Engineer: The target is the ribonuclease P protein component from Chloroflexota: MQSRFRLSEDKRFAEIHREGLSVANRLLVVRVLQNGLSHNRYAFMVSKRLGNAVTRNKIRRRLREVVRNTRVTTGWDAVFIVRKGAEFADFTALRQSAQNVLDRANILDEHSEKETL

The starting binder is a nanobody: QVQLVETGGGLVQAGGSLRLSCATSGFTIRGYIMGWYRQAPGKERELVASITSGGSTDYADSVKGRFTISRDNAKNTISLEMNSLKPDDTAVYYCNIVGGGRLRELNWGQGTQVTVSS

A model of the two together, with the target as the first chain:
């Protein structure tokens, strides 16, 4: 993921926690806040309780892949917080979980297909 | 179903005051930049005030110092206090999300008419 699409500021993380909309399911929490930019920014928080560095980096890599292939409305900061149990989920379960919380946050682009006239 | 319902408009003499209210339903405003827009006859809809989820505000030069936007994320409402009203403030006022997207484009309310007589 290119650096301009990464959240890295502690002050912004605190603001997203305080002022953002939180949506959760069994595997993930997402916190979303409009940023006023022409692009989205993402963070993936994976606690050490979920496993070793190899396991945690695998979860992050899979979530980055899901987000890269998901049409998210422009102008959002999104923090994914990975819940216990996600270390045992396969890629399909993790993708469905991520898409579910993004959809319930109302930030998915619903019209991704060509018009079928 | 997303709804945005504007109230509080009316007829007022120049120099007077009004307070507009926007009740939102079908989504939560928390996390969104919200704004008040206005549209005078024959003109395009313009943003006059915006407020971030955390309460930071911005105003068009034409209303700065006279209008105050506020929000209540728990009640899902946005307000606009309008003071020192001028005939040029006559318009239909709308609330909505600031920025692009289908949520804004599909969900404009009917607005509330503000008429300022000289």
């Amino acid at each position: 993921m290119q650096s301009r699409f990464r959240l890295s500021e502690d002050k912004r993380f605190a603001e997203i926690h305080r002022e953002g909309l939180s949506v959760a399911n069994r595997l993930l929490v997402v916190r979303v806040l409009q940023n006023g930019l022409s692009h989205n920014r993402y963070a993936f928080m994976v606690s050490k309780r979920l496993g070793n560095a190899v396991t945690r980096n695998k979860i992050r890599r899979r979530l980055r892949e899901v987000v890269r292939n998901t049409r998210v409305t422009t102008g959002w900061d999104a923090v994914f917080i990975v819940r216990k149990g996600a270390e045992f989920a396969d890629f399909t379960a993790l993708r469905q979980s991520a898409q579910n919380v993004l959809d319930r946050a109302n930030i998915l682009d619903e019209h991704s297909e060509k018009e079928t006239l | 179903q997303v709804q945005l319902v504007e109230t509080g408009g009316g007829l007022v003499q120049a120099g007077g005051s009004l307070r507009l209210s926007c009740a939102t339903s079908g989504f939560t405003i928390r996390g969104y930049i919200m704004g008040w827009y206005r549209q005078a006859p024959g003109k395009e809809r313009e943003l006059v005030a915006s407020i971030t989820s955390g309460g930071s505000t911005d105003y068009a030069d034409s209303v700065k110092g006279r209008f105050t936007i506020s929000r209540d994320n728990a009640k899902n409402t946005i307000s606009l206090e309008m003071n020192s009203l001028k005939p040029d403030d006559t318009a239909v006022y709308y609330c909505n999300i600031v920025g692009g997207g289908r949520l804004r484009e599909l969900n404009w309310g009917q607005g509330t008419q503000v008429t300022v007589s000289s």

How does it sit?

Analyst: Every structure and binding effect here is computed, not measured. Numbering is sequential along each chain, with no antibody scheme. The binder's Gly31 and Ile33 in CDR1 and Val98 in CDR3 hydrogen-bond through their backbones to target Gln34. Tyr32 rests on target Trp76, while Thr28, Arg30 and Ser53 cover target Arg18 to Leu21. Arg102 hydrogen-bonds to target His111.

Engineer: The first candidate combines p.Phe27Leu, p.Arg30Lys, p.Tyr32Trp and p.Ser53Leu. Phe27 grazes target Asn106, and the others make the contacts you describe. What happens?

Analyst: Predicted affinity is much lower. No reliable pose emerges, so the contacts cannot explain the loss.

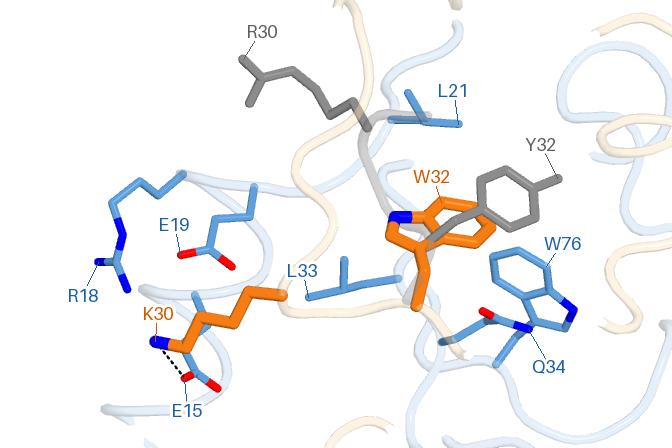
Changes p.Tyr32Trp and p.Arg30Lys, with old side chains gray, new ones orange, and target residues including Glu19 and Trp76 blue. The close-ups each come from a single predicted structure, whose polar contacts are dashed; a bond that most other predictions lack is treated as absent in the text.

Engineer: What about p.Tyr32Trp alone, against target Trp76?

Analyst: Predicted affinity is higher, making this the baseline. Trp32 keeps that contact and adds target Gln34, Asn106 and Ile107, probably because its larger ring spans more surface.

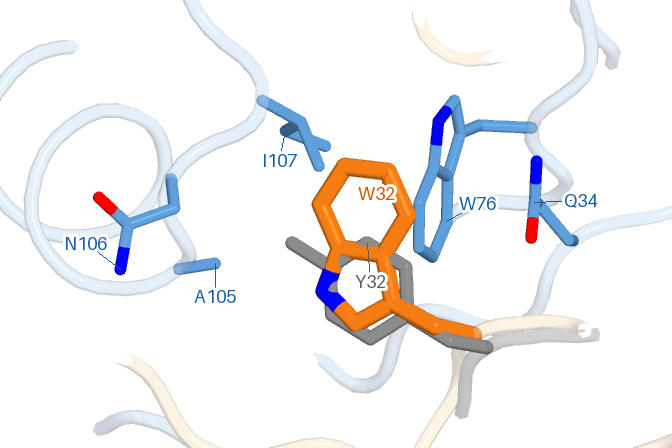
Change p.Tyr32Trp among target Gln34, Trp76, Asn106 and Ile107.

Engineer: Next come p.Phe27Leu, p.Arg30Asn, p.Ile33Tyr and p.Gly99Leu. Arg30 now lies on target Gly20 and Leu21, and Ile33 holds target Gln34. The others make only glancing contact.

Analyst: This candidate has far lower predicted affinity and cannot be placed with confidence. No single change can be blamed.

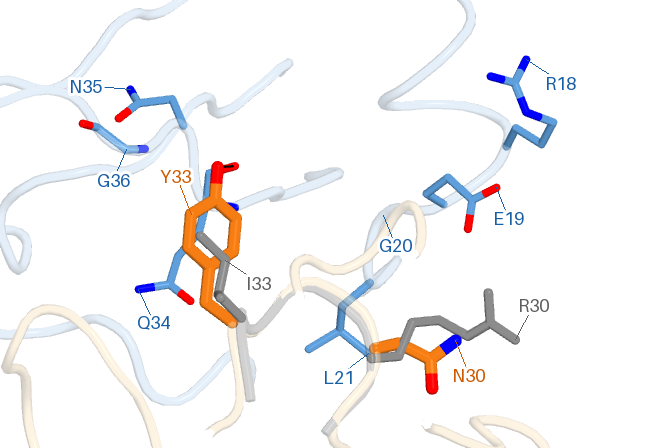
Changes p.Ile33Tyr and p.Arg30Asn near target Gly20, Leu21 and Gln34.

Engineer: And p.Trp32Phe, p.Met34Val, p.Gly99Phe and p.Gly100Asn? Trp32 covers the target's Trp76 patch, both glycines skim target Gln34, and binder Met34 has no lasting contact.

Analyst: Predicted affinity is much lower. The pose shifts, with Asn100 meeting target Thr74 and Arg104 forming a salt bridge to target Asp103. Phe32 retains only target Trp76 and Asn106. Its smaller ring may contribute, but that effect is not isolated.

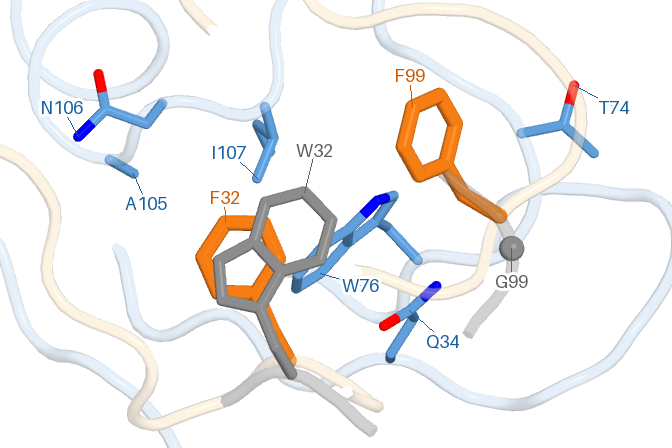
Changes p.Trp32Phe and p.Gly99Phe near target Gln34, Trp76 and Asn106.

Engineer: Take p.Gly31Ser, p.Ile33Leu and p.Gly100His. Gly31 and Ile33 bond to target Gln34, while Gly100 brushes it and target Thr73.

Analyst: The prediction is for far lower affinity, without a dependable pose. Disturbing the backbone bonds to that glutamine is one possible cause.

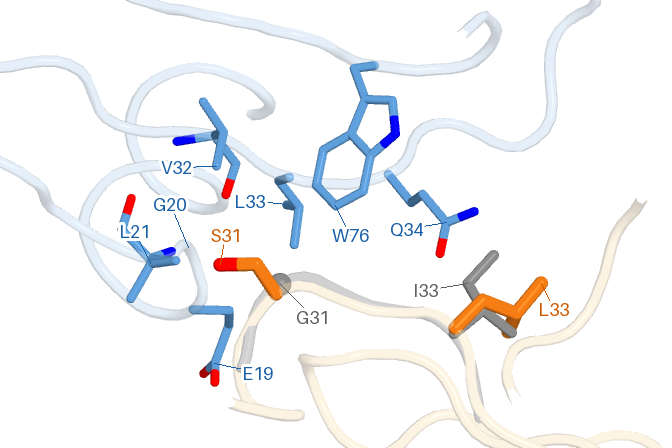
Changes p.Gly31Ser and p.Ile33Leu, laid onto the baseline pose near target Leu33 and Gln34.

Engineer: How do p.Arg30Lys, p.Trp32Ile and p.Gly99Phe fare? The old residues touch target Leu21, Trp76 and, faintly, Gln34, respectively.

Analyst: Predicted affinity is much lower, and the placement is uncertain. Isoleucine may lack tryptophan's reach, though the other changes could matter too.

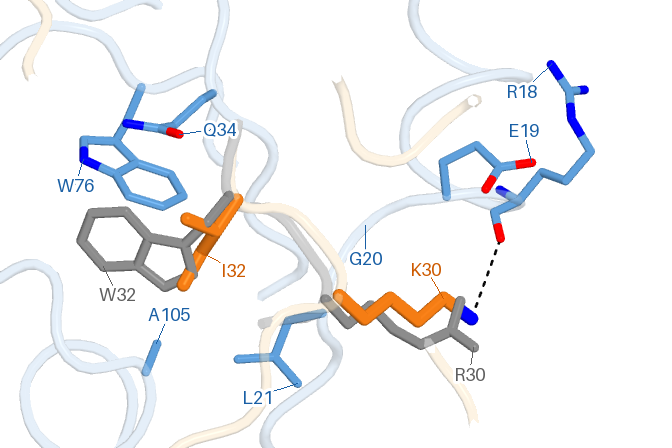
Changes p.Arg30Lys and p.Trp32Ile beside target Leu21, Gln34 and Trp76.

Engineer: Consider p.Phe27Asn, p.Arg30Ser and p.Gly99Pro. Only Arg30 makes substantial contact, with target Gly20 and Leu21.

Analyst: They give far lower predicted affinity and no trustworthy pose. Serine lacks arginine's long packing surface and proline restricts the loop, but the cause remains unresolved.

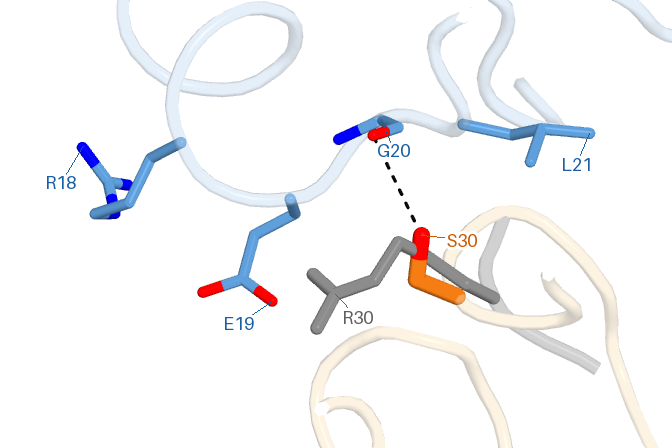
Change p.Arg30Ser beside target Arg18 to Leu21.

Engineer: What of p.Thr28Ala, p.Arg30Leu, p.Gly31Pro and p.Arg102Leu? Thr28 and Arg30 lean on target Leu21, Gly31 bonds to target Gln34, and Arg102 now grazes target His111 and Ser112.

Analyst: Predicted affinity is much lower, with no settled binding mode. Proline has no backbone NH, which could disrupt the pairing at binder position 31.

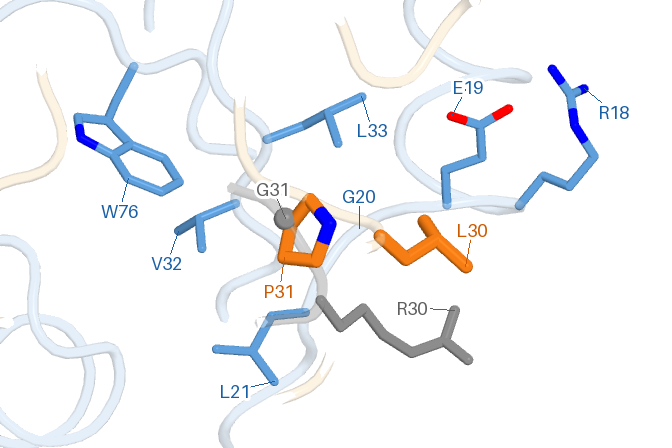
Changes p.Gly31Pro and p.Arg30Leu near target Gly20, Leu21 and Leu33.

Engineer: Another candidate has p.Trp32Arg, p.Ile33Phe and p.Arg102Leu, replacing residues that sit on target Trp76, on Gln34 and loosely by His111.

Analyst: Predicted affinity is higher, and all three enter the baseline. Arg32 lies against target Trp76 and hydrogen-bonds to the backbone of target Ala105 and Asn106. Phe33 keeps its backbone bond and extends over target Asn35 and Gly36. Leu102 meets target Asp109 and His111, while Ser53 loses its bond to target Glu19. Arginine plausibly suits the carbonyls exposed where a helix ends, but the credit belongs to the set.

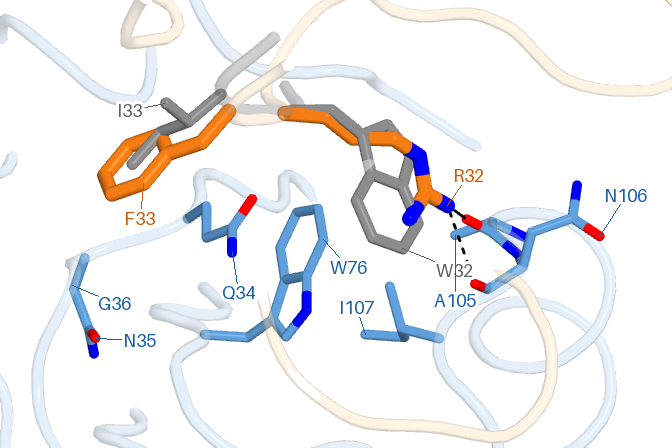
Changes p.Trp32Arg and p.Ile33Phe among target Gln34, Asn35, Trp76 and Asn106.

Engineer: Now p.Gly31Pro, p.Gly54Arg, p.Gly100Asn and p.Leu103Tyr. Gly31 pairs with target Gln34, and the rest lightly touch target Glu19, Thr73 and Asn106.

Analyst: This set has much lower predicted affinity and no credible pose. Pro31 is again a suspect, though it never appears alone.

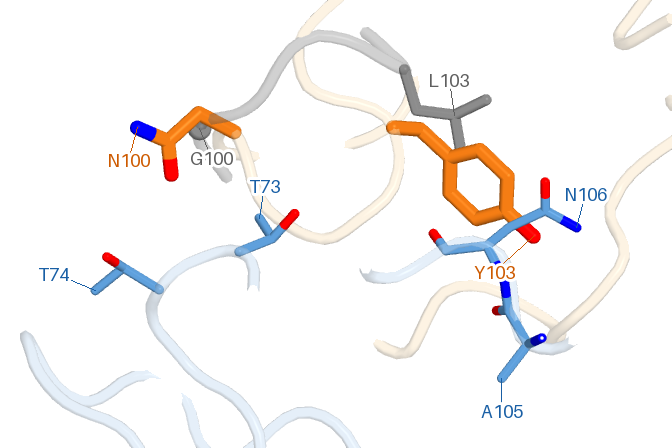
Changes p.Gly100Asn and p.Leu103Tyr, laid onto the baseline pose near target Thr73 and Asn106.

Engineer: What does p.Phe33Leu do? The ring covers target Gln34, Asn35 and Gly36.

Analyst: Predicted affinity is far lower. Leu33 keeps the backbone bond but loses the packing, and Ser53 regains its bond to target Glu19. Side-chain contact at position 33 therefore seems important.

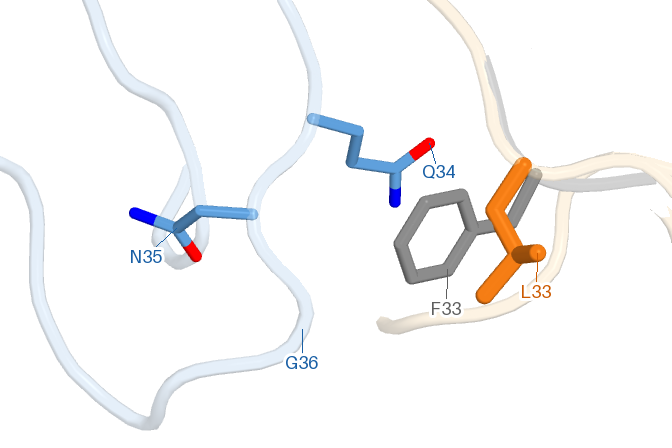
Change p.Phe33Leu beside target Gln34, Asn35 and Gly36.

Engineer: And p.Leu102Val, where leucine meets target Asp109 and His111?

Analyst: Predicted affinity is about the same, so the baseline stays. Valine reaches both residues, suggesting that leucine's extra length adds little.

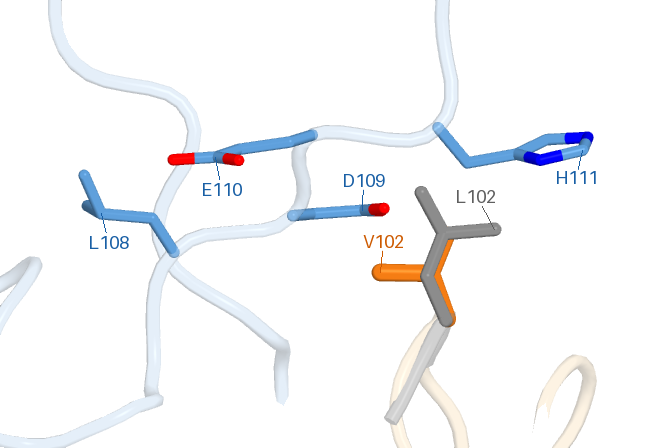
Change p.Leu102Val beside target Asp109 and His111.

Engineer: Next are p.Phe33Ile, p.Leu102Arg and p.Leu106Gln. Phe33 and Leu102 have the contacts just described, and binder Leu106 has no stable partner.

Analyst: Predicted affinity is essentially unchanged, and the baseline holds. Ile33 bonds to and rests against target Gln34, Arg102 meets target Glu110, and Ser53 bonds to target Glu19. Isoleucine branches nearer the backbone than leucine, which may preserve the packing that Leu33 loses.

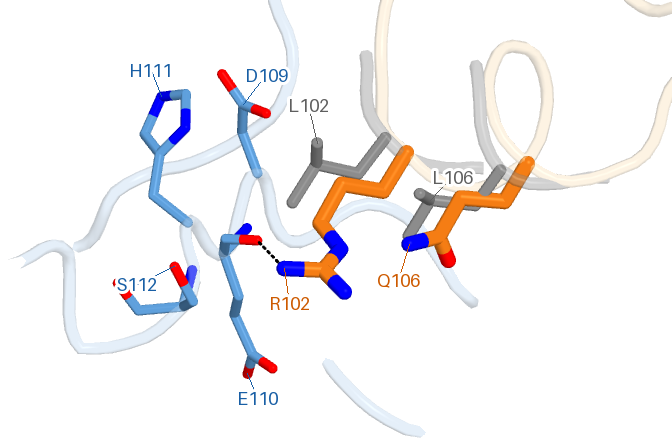
Changes p.Leu102Arg and p.Leu106Gln with target Asp109 to Ser112.

Engineer: How about p.Gly31Leu, p.Arg32Tyr and p.Leu102Trp? The old residues' partners include target Gln34, Trp76 and His111, respectively.

Analyst: Much lower affinity is predicted, with no clear placement. Crowding at binder position 31 or losing Arg32's hydrogen bonds could each contribute.

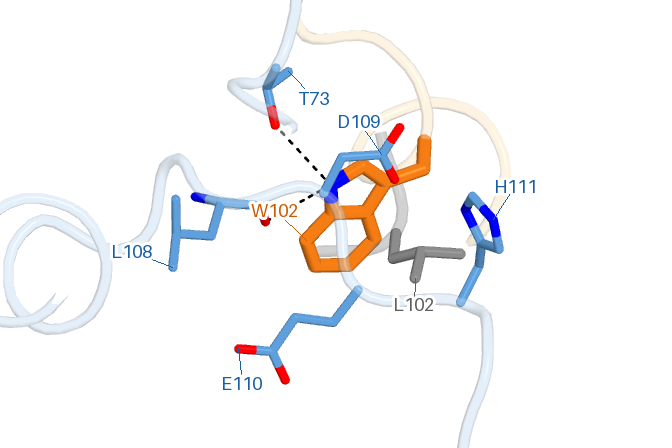
Change p.Leu102Trp near target Thr73, Asp109 and His111.

Engineer: Suppose the only change is p.Gly31Phe, at the backbone pairing with target Gln34.

Analyst: Predicted affinity is far lower, and the pose becomes unreliable. A rigid ring probably cannot fit where the backbones approach so closely.

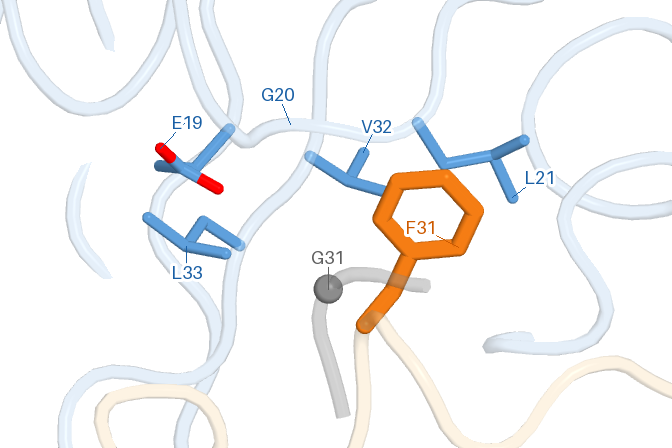
Change p.Gly31Phe near target Gly20, Leu21 and Leu33.

Engineer: And p.Gly31Ile, at the same pairing?

Analyst: Predicted affinity is lower, though less severely. Ile31 keeps the bond and touches target Gly20, Leu21, Leu33 and Trp76, while Arg30 gains a bond to target Glu19. These added contacts do not explain the loss. Perhaps the loop prefers a shape that glycine adopts more easily.

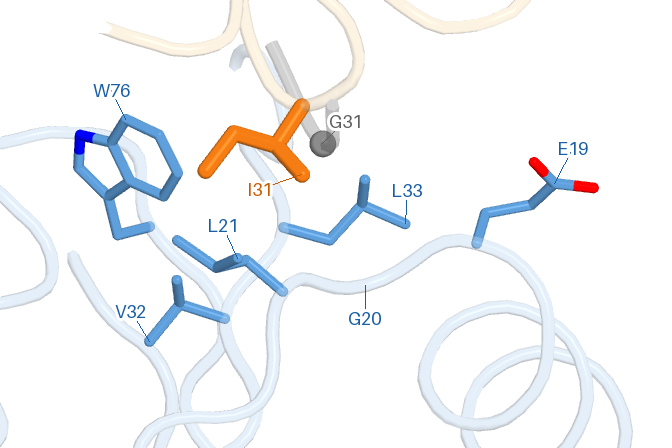
Change p.Gly31Ile among target Gly20, Leu21, Leu33 and Trp76.

Engineer: In CDR3, take p.Val98Ile, p.Gly100Pro, p.Leu103His and p.Leu106Lys. Val98 bonds to target Gln34, Gly100 and Leu103 skim target Thr73 and Asn106, and Leu106 lacks a steady contact.

Analyst: This candidate has higher predicted affinity and becomes the baseline. Ile98 keeps the backbone bond and Pro100 settles on target Thr73, while His103 and Lys106 make no lasting contact. Ser53 gains target Leu33, Leu102 trades its partners for target Asn106, and Arg32 loses its bond to target Ala105. Proline may help by stiffening the loop, but no change is tested separately.

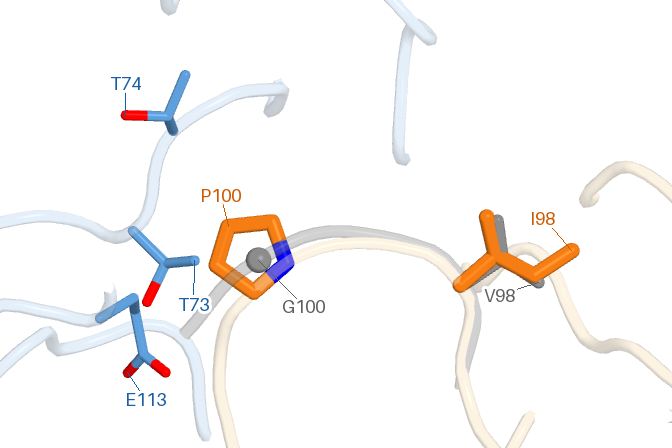
Changes p.Gly100Pro and p.Val98Ile with target Thr73, Thr74 and Glu113.

Engineer: What about p.Glu105Leu? That glutamate has no persistent target contact.

Analyst: Predicted affinity is much lower. Leu105 only grazes target His111 and Ser112, and the pose moves. Arg32 gains contacts, but Pro100 slides from target Thr73 to Thr74, Phe33 loses target Asn35, and Ser53 loses target Leu33. The glutamate may support the interface indirectly through the shape of CDR3.

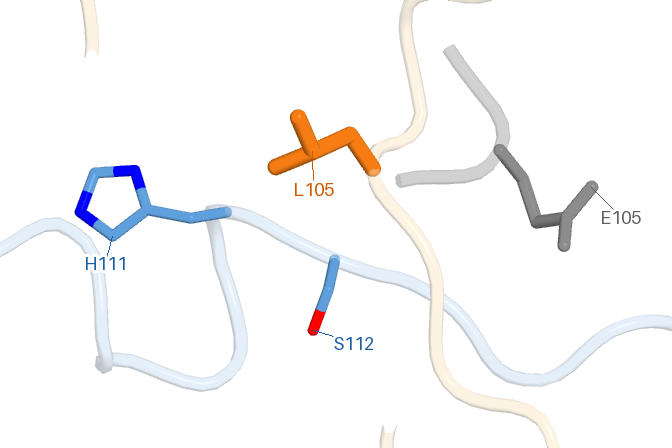
Change p.Glu105Leu near target His111 and Ser112, with the old binder laid onto the new pose.

Engineer: And p.Phe27Ser, where the ring just brushes target Asn106?

Analyst: It gives far lower predicted affinity. Ser27 hydrogen-bonds to that asparagine, but Leu102 loses contact with it and Pro100 leaves target Thr73. The ring probably braces the binder's loops.

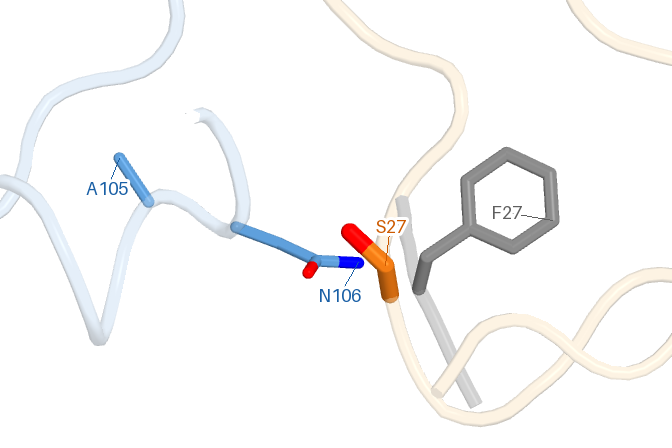
Change p.Phe27Ser beside target Ala105 and Asn106.

Engineer: Which design is best overall?

Analyst: The one carrying p.Tyr32Arg, p.Ile33Phe, p.Val98Ile, p.Gly100Pro, p.Arg102Leu, p.Leu103His and p.Leu106Lys. Its predicted affinity is much higher than the starting design's, and its interface is confidently modelled. Its sequence is: QVQLVETGGGLVQAGGSLRLSCATSGFTIRGRFMGWYRQAPGKERELVASITSGGSTDYADSVKGRFTISRDNAKNTISLEMNSLKPDDTAVYYCNIIGPGLHREKNWGQGTQVTVSS

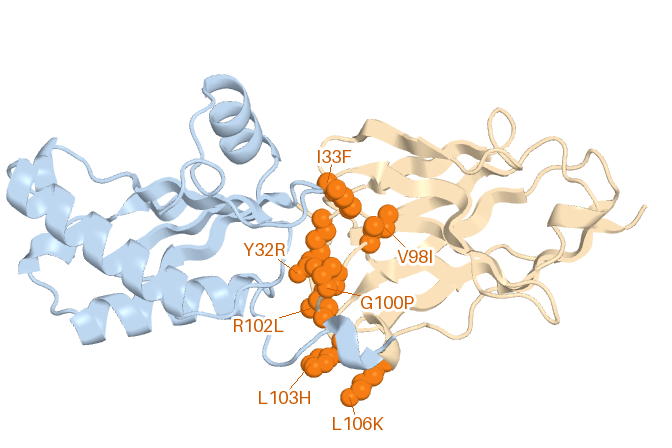
The final complex, with the target pale blue, the binder pale orange and side chains that differ from the start as orange spheres.

Engineer: So what does this target want from a binder?

Analyst: The predictions favor backbone hydrogen bonds from binder positions 31, 33 and 98 to target Gln34, with glycine at 31. Position 32 does best with a long side chain that covers target Trp76 and reaches target Asn106, as tryptophan and arginine do. Position 33 needs to pack against target Gln34, which phenylalanine and isoleucine manage.

Around that core, the best design keeps Thr28 and Arg30 on target Leu21, Ser53 on target Leu33 and Pro100 on target Thr73, although their separate contributions are untested. Position 102 appears more tolerant, accepting leucine or valine.

The predictions argue against bulk at position 31, leucine at 33, serine in place of Phe27 and leucine in place of Glu105. Those last two residues hardly meet the target, yet they seem to support the loops that do.